Side-chain changes in a minibinder against a PadR domain protein

The target is a bacterial protein, the transcription regulator PadR N-terminal domain-containing protein.

Target sequence: MDFFDNWTVQVRKGLLELCILNLLLEGEQYGYDIIRKVLEVPGFGITEGTLYPLLSRLRLQGLVQTRLVESSSGPARKYYALTAKGRKTASIMNEHLQEILNGLRSMDGTDER

Starting sequence of the 74-residue minibinder: GKTTEELKDEVYKLVFGIASHIDVEGNIKRLKEVVSELKKRGISVEEIEEMIRIAFDVAIDNNEELEKLLKEVL

Every structure and every statement about binding below comes from prediction, and none from measurement.

The first step changes binder Ile54 to Phe, in helix 3, and the variant underperforms the starting design in silico. The ring keeps the isoleucine's contacts with target Tyr52 and Pro53 and also reaches Ser56, but binder Tyr12 no longer rests against target Glu48. The added bulk may disturb the fit nearby.

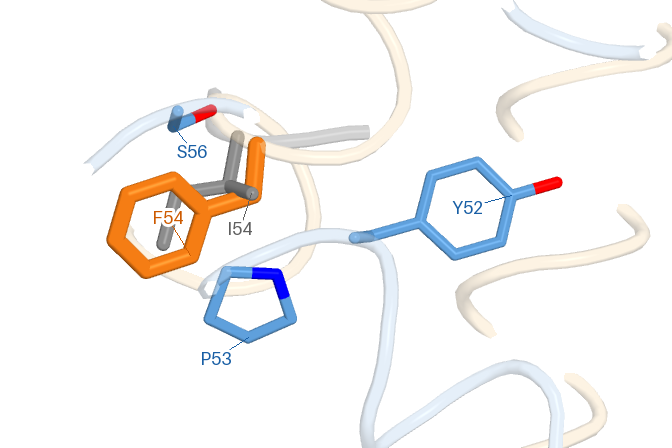
Binder Ile54 to Phe, with the old side chain gray, the new one orange, and target Tyr52, Pro53 and Ser56 blue. Only one of the repeated predictions is pictured each time, with dashes for its possible hydrogen bonds; the text follows the consensus of the predictions, so the two can differ.

Changing binder Asp9 to Leu, in helix 1, is predicted to destabilize the complex severely. The aspartate hydrogen-bonds to target Thr47 and the backbone of Gly49, while lying near the like charge of Glu48. The leucine variant cannot be placed reliably, perhaps because a bulky nonpolar group fits poorly so close to the target's backbone.

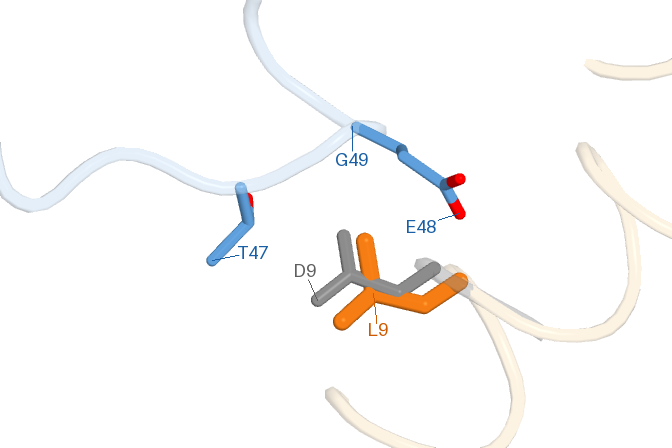
Binder Asp9 to Leu, beside target Thr47, Glu48 and Gly49.

The next step combines binder Val58 to Asp, in helix 3, with Ile60 to Glu, in the following loop, and greatly underperforms in silico. Originally the valine lies against target Tyr52 and Leu55, and the isoleucine against target Leu68. The variant has no dependable binding mode. Placing carboxylates on these hydrophobic surfaces is probably costly, though the two effects cannot be separated.

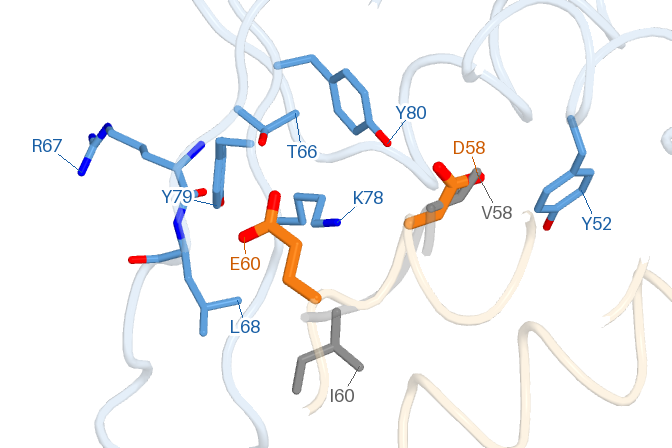
Binder Val58 to Asp and Ile60 to Glu, overlaid on the earlier design's pose near target Tyr52, Leu68 and Lys78.

For binder Phe16 to Val, in helix 1, a large destabilization is predicted. The phenyl ring sits among target Tyr30, Tyr32 and Tyr52, and without it the binder's position is uncertain. Valine is probably too short to span this aromatic cluster.

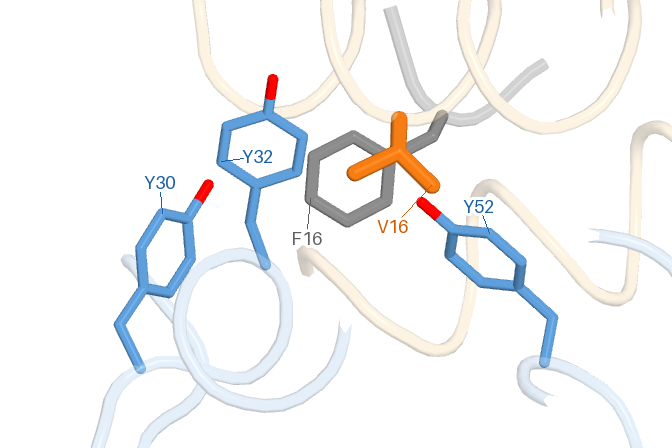
Binder Phe16 to Val, among target Tyr30, Tyr32 and Tyr52.

Binder Asp9 to Ala outperforms the starting design in silico and becomes the running best. Alanine only grazes target Thr47, Glu48 and Gly49, so the aspartate's hydrogen bonds disappear, as does the packing of binder Lys13 against target Glu48. Removing a negative charge beside that glutamate, without adding leucine's bulk, plausibly outweighs these losses.

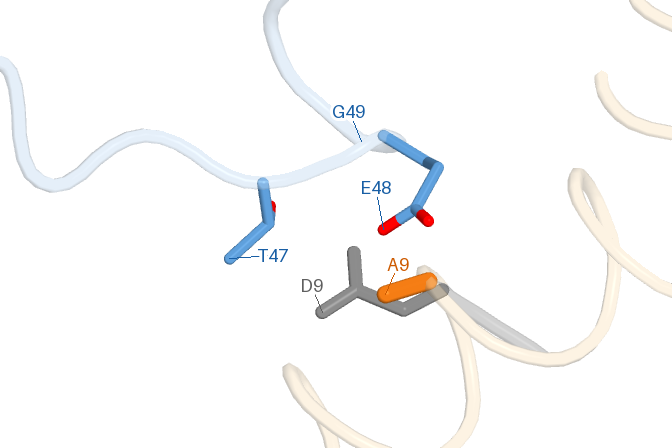
Binder Asp9 to Ala, beside target Thr47, Glu48 and Gly49.

On this background, binder Phe16 to Val together with Asp61 to Asn is predicted to destabilize the complex greatly. The loop residue Asp61 ordinarily touches target Leu68 and forms a salt bridge with target Lys78, which a neutral amide cannot reproduce. No trustworthy arrangement emerges, and the earlier result for valine alone suggests that losing the ring could be explanation enough.

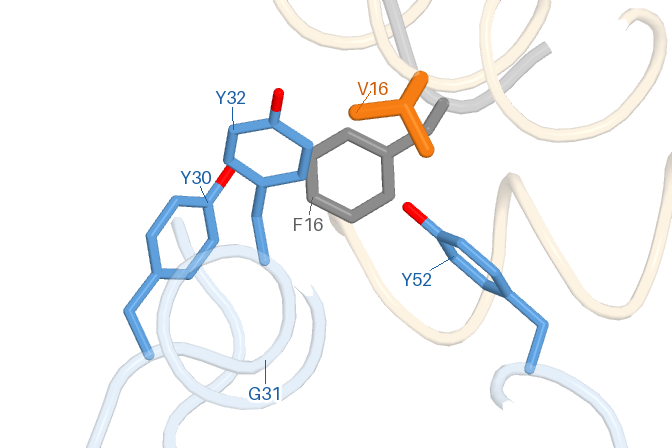
Binder Phe16 to Val, with target Tyr30, Gly31, Tyr32 and Tyr52.

Changing binder Asp57 to Glu, in helix 3, leaves predicted stability about the same, and the aspartate is retained. The longer side chain loses the salt bridges to target Arg59 and Lys78, while the backbone hydrogen bond to Lys78 persists. These particular bridges may therefore contribute little.

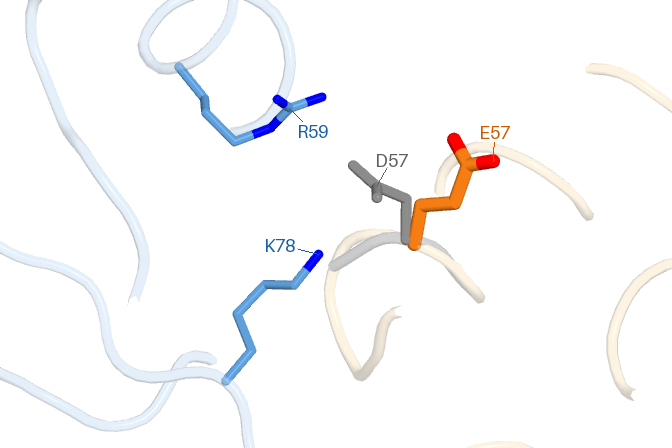
Binder Asp57 to Glu, near target Arg59 and Lys78.

With binder Asp61 to Thr, the design underperforms the running best in silico. A hydrogen bond replaces the salt bridge to target Lys78, and the contact with target Leu68 goes, although binder Lys13 again meets target Glu48. The result suggests that the charge pair, the packing or both are useful here.

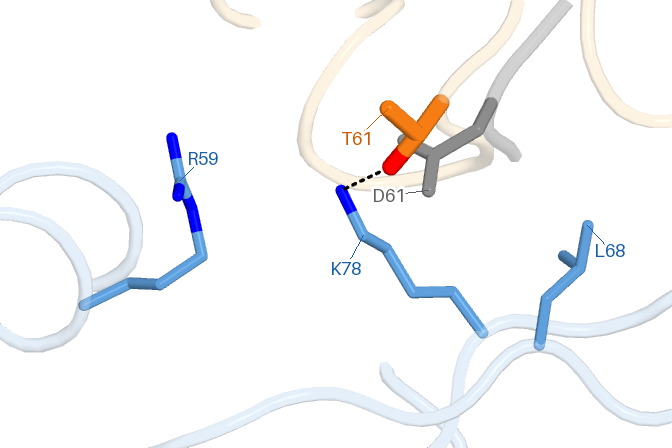
Binder Asp61 to Thr, near target Arg59, Leu68 and Lys78.

Pairing binder Tyr12 to Gln, in helix 1, with Asp61 to Trp is predicted to destabilize the complex severely. The tyrosine covers target Glu48, Gly49, Tyr52 and Pro53, and the aspartate pairs with target Lys78. With both the ring and the charge gone, the binder finds no reliable placement, and either change could be responsible.

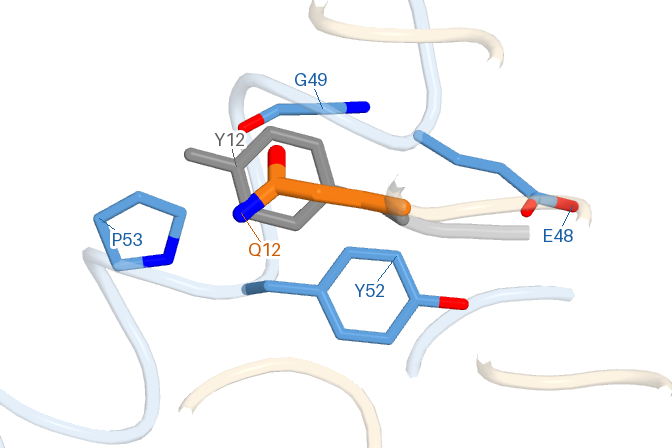
Binder Tyr12 to Gln, with target Glu48, Gly49, Tyr52 and Pro53.

Binder Ser20 to Tyr, in helix 1, is predicted to destabilize the complex. Serine scarcely reaches target Tyr30 and Pro75, whereas tyrosine lies against target Tyr32 and Arg77. Binder Lys13 and Ile54 gain contacts with target Glu48 and Pro53, respectively, but binder Asp61 loses its bridge to target Lys78. Accommodating the ring may cost more than the new packing returns.

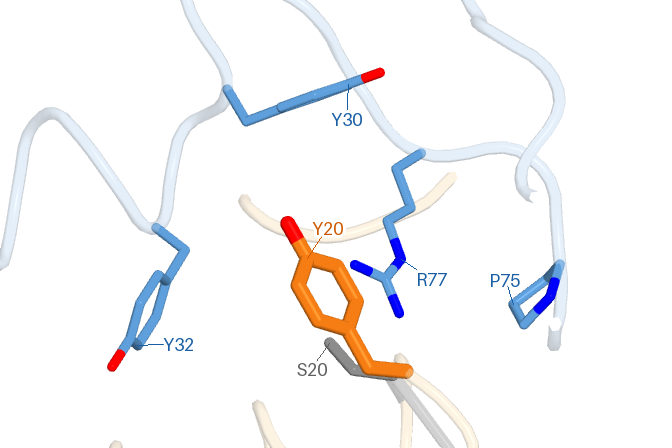
Binder Ser20 to Tyr, near target Tyr30, Tyr32, Pro75 and Arg77.

The next step, binder Ala9 to His, underperforms in silico by a wide margin. Where alanine makes only glancing contact, histidine hydrogen-bonds to target Thr47 and presses against Thr47 and Gly49. However, binder Tyr12 loses its packing with target Glu48, and binder Ala55 with target Tyr52. As with leucine, the likely difficulty is too much bulk in a tight space.

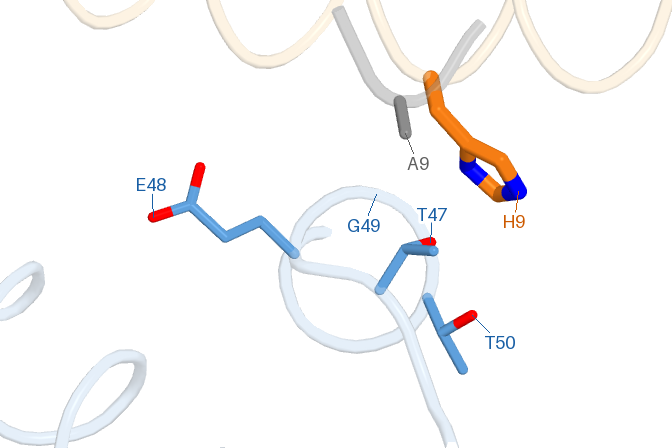
Binder Ala9 to His, beside target Thr47, Glu48, Gly49 and Thr50.

Changing binder Tyr12 to Glu is predicted to destabilize the complex greatly, and the variant's orientation on the target is unresolved. The change removes the ring that lies across target Gly49, Tyr52 and Pro53, and would put a negative charge near target Glu48. Lost packing and repulsion may both contribute.

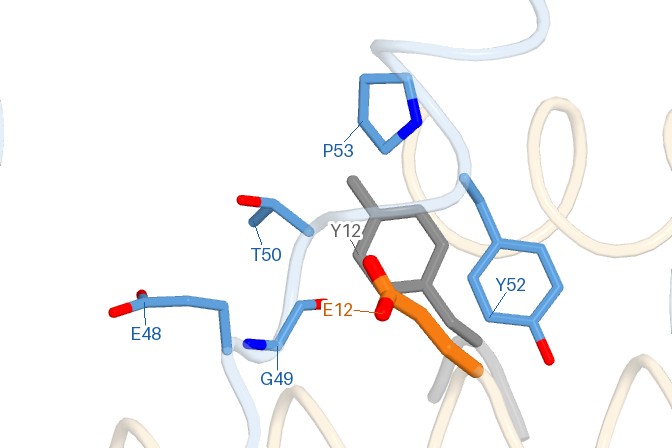
Binder Tyr12 to Glu, with target Glu48, Gly49, Tyr52 and Pro53.

With binder Lys13 to Arg, in helix 1, and His21 to Ser, in the following loop, the design outperforms the running best in silico, and both changes are carried forward. Arginine forms a salt bridge with target Glu48, which lysine only brushes. Serine keeps the histidine's contact with target Pro75, while a hydrogen bond between the backbones of binder Ala59 and target Lys78 is lost. The new charge pair is a plausible source of the gain, but neither change is tested alone.

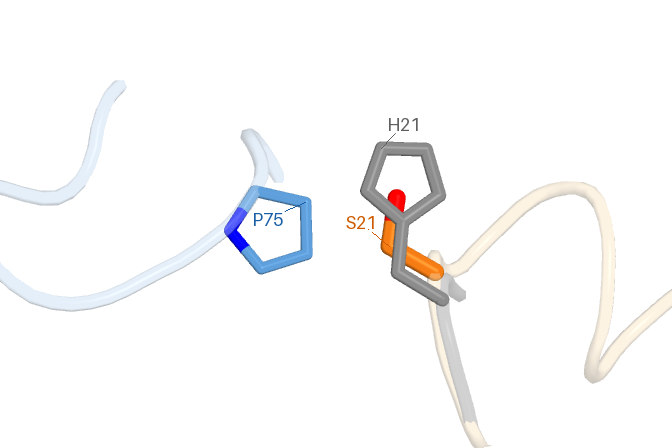
Binder His21 to Ser, beside target Pro75.

Binder Phe16 to Leu greatly underperforms the new running best in silico. Leucine still meets target Tyr32 and Tyr52 and adds Ile35, but gives up Tyr30, and binder Tyr12 loses its packing with target Pro53. New contacts from binder Ala9, Ser20 and Ile22 do not compensate. The tyrosine cluster appears to need a broad aromatic ring, beyond hydrophobicity alone.

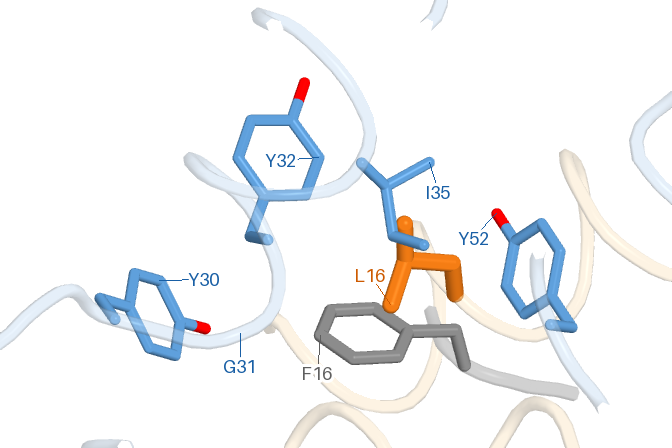
Binder Phe16 to Leu, among target Tyr30, Tyr32, Ile35 and Tyr52.

After binder Ser20 to Met, the design performs about equally in silico, so serine stays. The flexible methionine settles against target Pro75 and Arg77, where serine makes little contact. Extra packing on this patch seems to bring no net benefit.

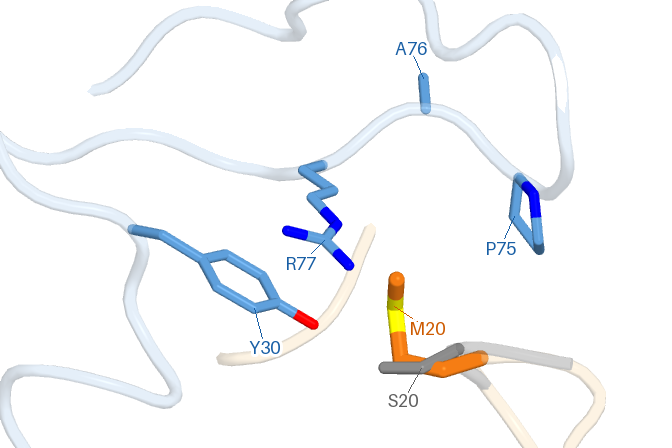
Binder Ser20 to Met, near target Tyr30, Pro75, Ala76 and Arg77.

Together, binder Tyr12 to Trp and Phe16 to Ile are predicted to destabilize the complex severely. Tryptophan covers the same target residues as tyrosine, while isoleucine retains target Tyr32 and Tyr52 but misses Tyr30. Binder Ser20 gains a hydrogen bond to target Tyr30, and binder Val58 gains packing with target Gly31 and Leu55. The outcome resembles the other replacements of Phe16, although a cost from tryptophan cannot be excluded.

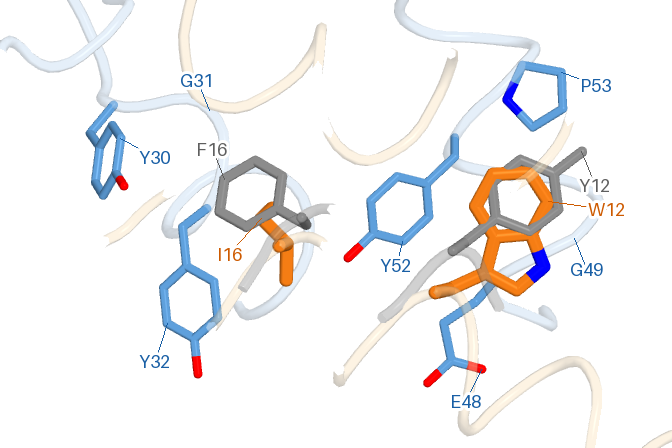
Binder Tyr12 to Trp and Phe16 to Ile, with target Tyr30, Tyr32, Glu48, Gly49, Tyr52 and Pro53.

Binder Ser20 to Gln is predicted to stabilize the complex and joins the running best. Glutamine spans the gap that serine leaves, lying against target Tyr30 and hydrogen-bonding both to it and to the backbone of target Ala76. Since methionine offers similar reach without a gain, the polar amide probably makes the difference.

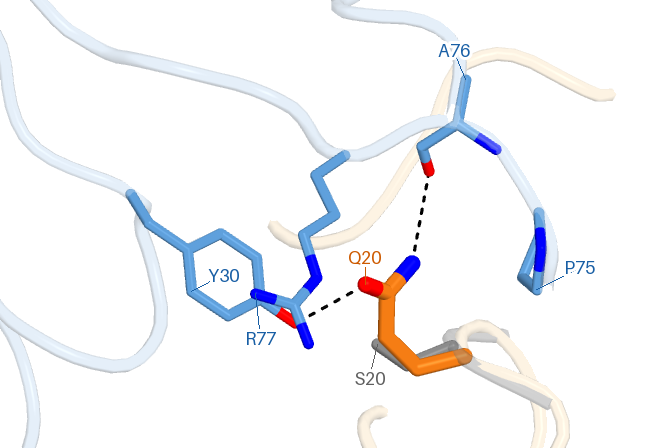
Binder Ser20 to Gln, near target Tyr30, Pro75, Ala76 and Arg77.

Combining binder Gln20 to Tyr with Asp57 to Trp gives a variant that greatly underperforms in silico. Tyrosine trades the glutamine's hydrogen bonds for contact with target Arg77. Tryptophan keeps the backbone hydrogen bond to target Lys78 but forfeits the salt bridges to Arg59 and Lys78. Binder Ala59 regains its backbone bond, yet binder Phe16 and Ile60 lose their packing with target Tyr30 and Ala76, respectively. Two bulky rings may distort the fit, and their separate costs are unknown.

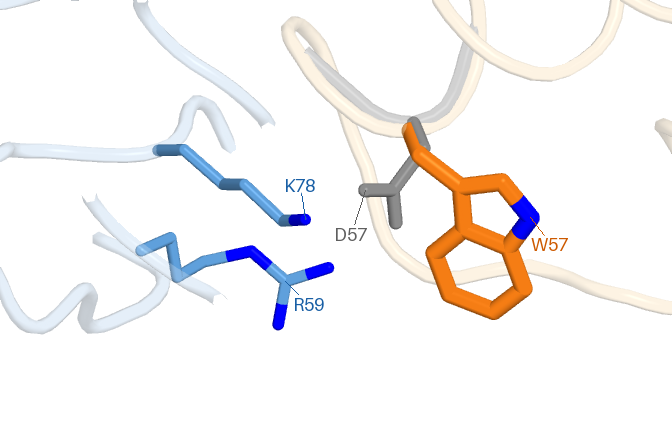
Binder Asp57 to Trp, near target Arg59 and Lys78.

The best design overall carries Asp9 to Ala, Lys13 to Arg, Ser20 to Gln and His21 to Ser. It greatly outperforms the starting design in silico, and its interface is predicted with confidence.

Final sequence: GKTTEELKAEVYRLVFGIAQSIDVEGNIKRLKEVVSELKKRGISVEEIEEMIRIAFDVAIDNNEELEKLLKEVL

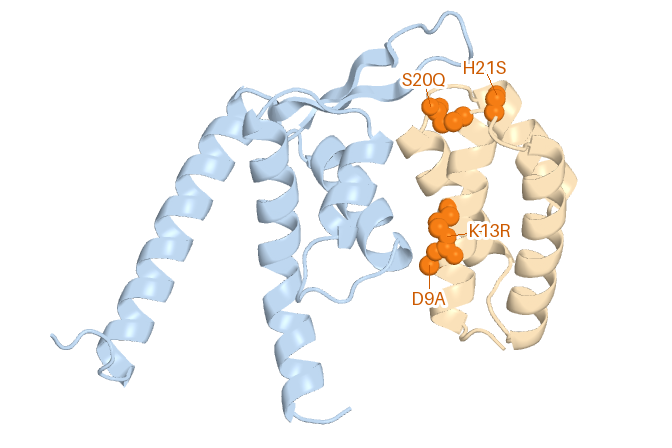
The whole final complex, with the target pale blue, the binder pale orange and the side chains that differ from the start as orange spheres.

Against this target, the predictions favor an aromatic core on binder helix 1, with Tyr12 over target Glu48, Gly49, Tyr52 and Pro53, and Phe16 among target Tyr30, Tyr32 and Tyr52. Around that core they favor a small, uncharged residue at binder position 9 and a glutamine at position 20 that can hydrogen-bond to target Tyr30 and Ala76. Binder Arg13, facing target Glu48, and binder Ser21, against target Pro75, are supported as a pair.

On helix 3 and its loop, the preferred design keeps nonpolar Ile54, Ala55 and Val58 against target Tyr52, and Ile60 against target Ala76. Acidic residues at binder positions 57 and 61 face target Lys78, with either aspartate or glutamate tolerated at 57. The predictions argue against bulk at binder positions 9 and 54, tyrosine at 20, acids placed together at 58 and 60, loss of the aspartate at 61, and removal of either aromatic ring from the core.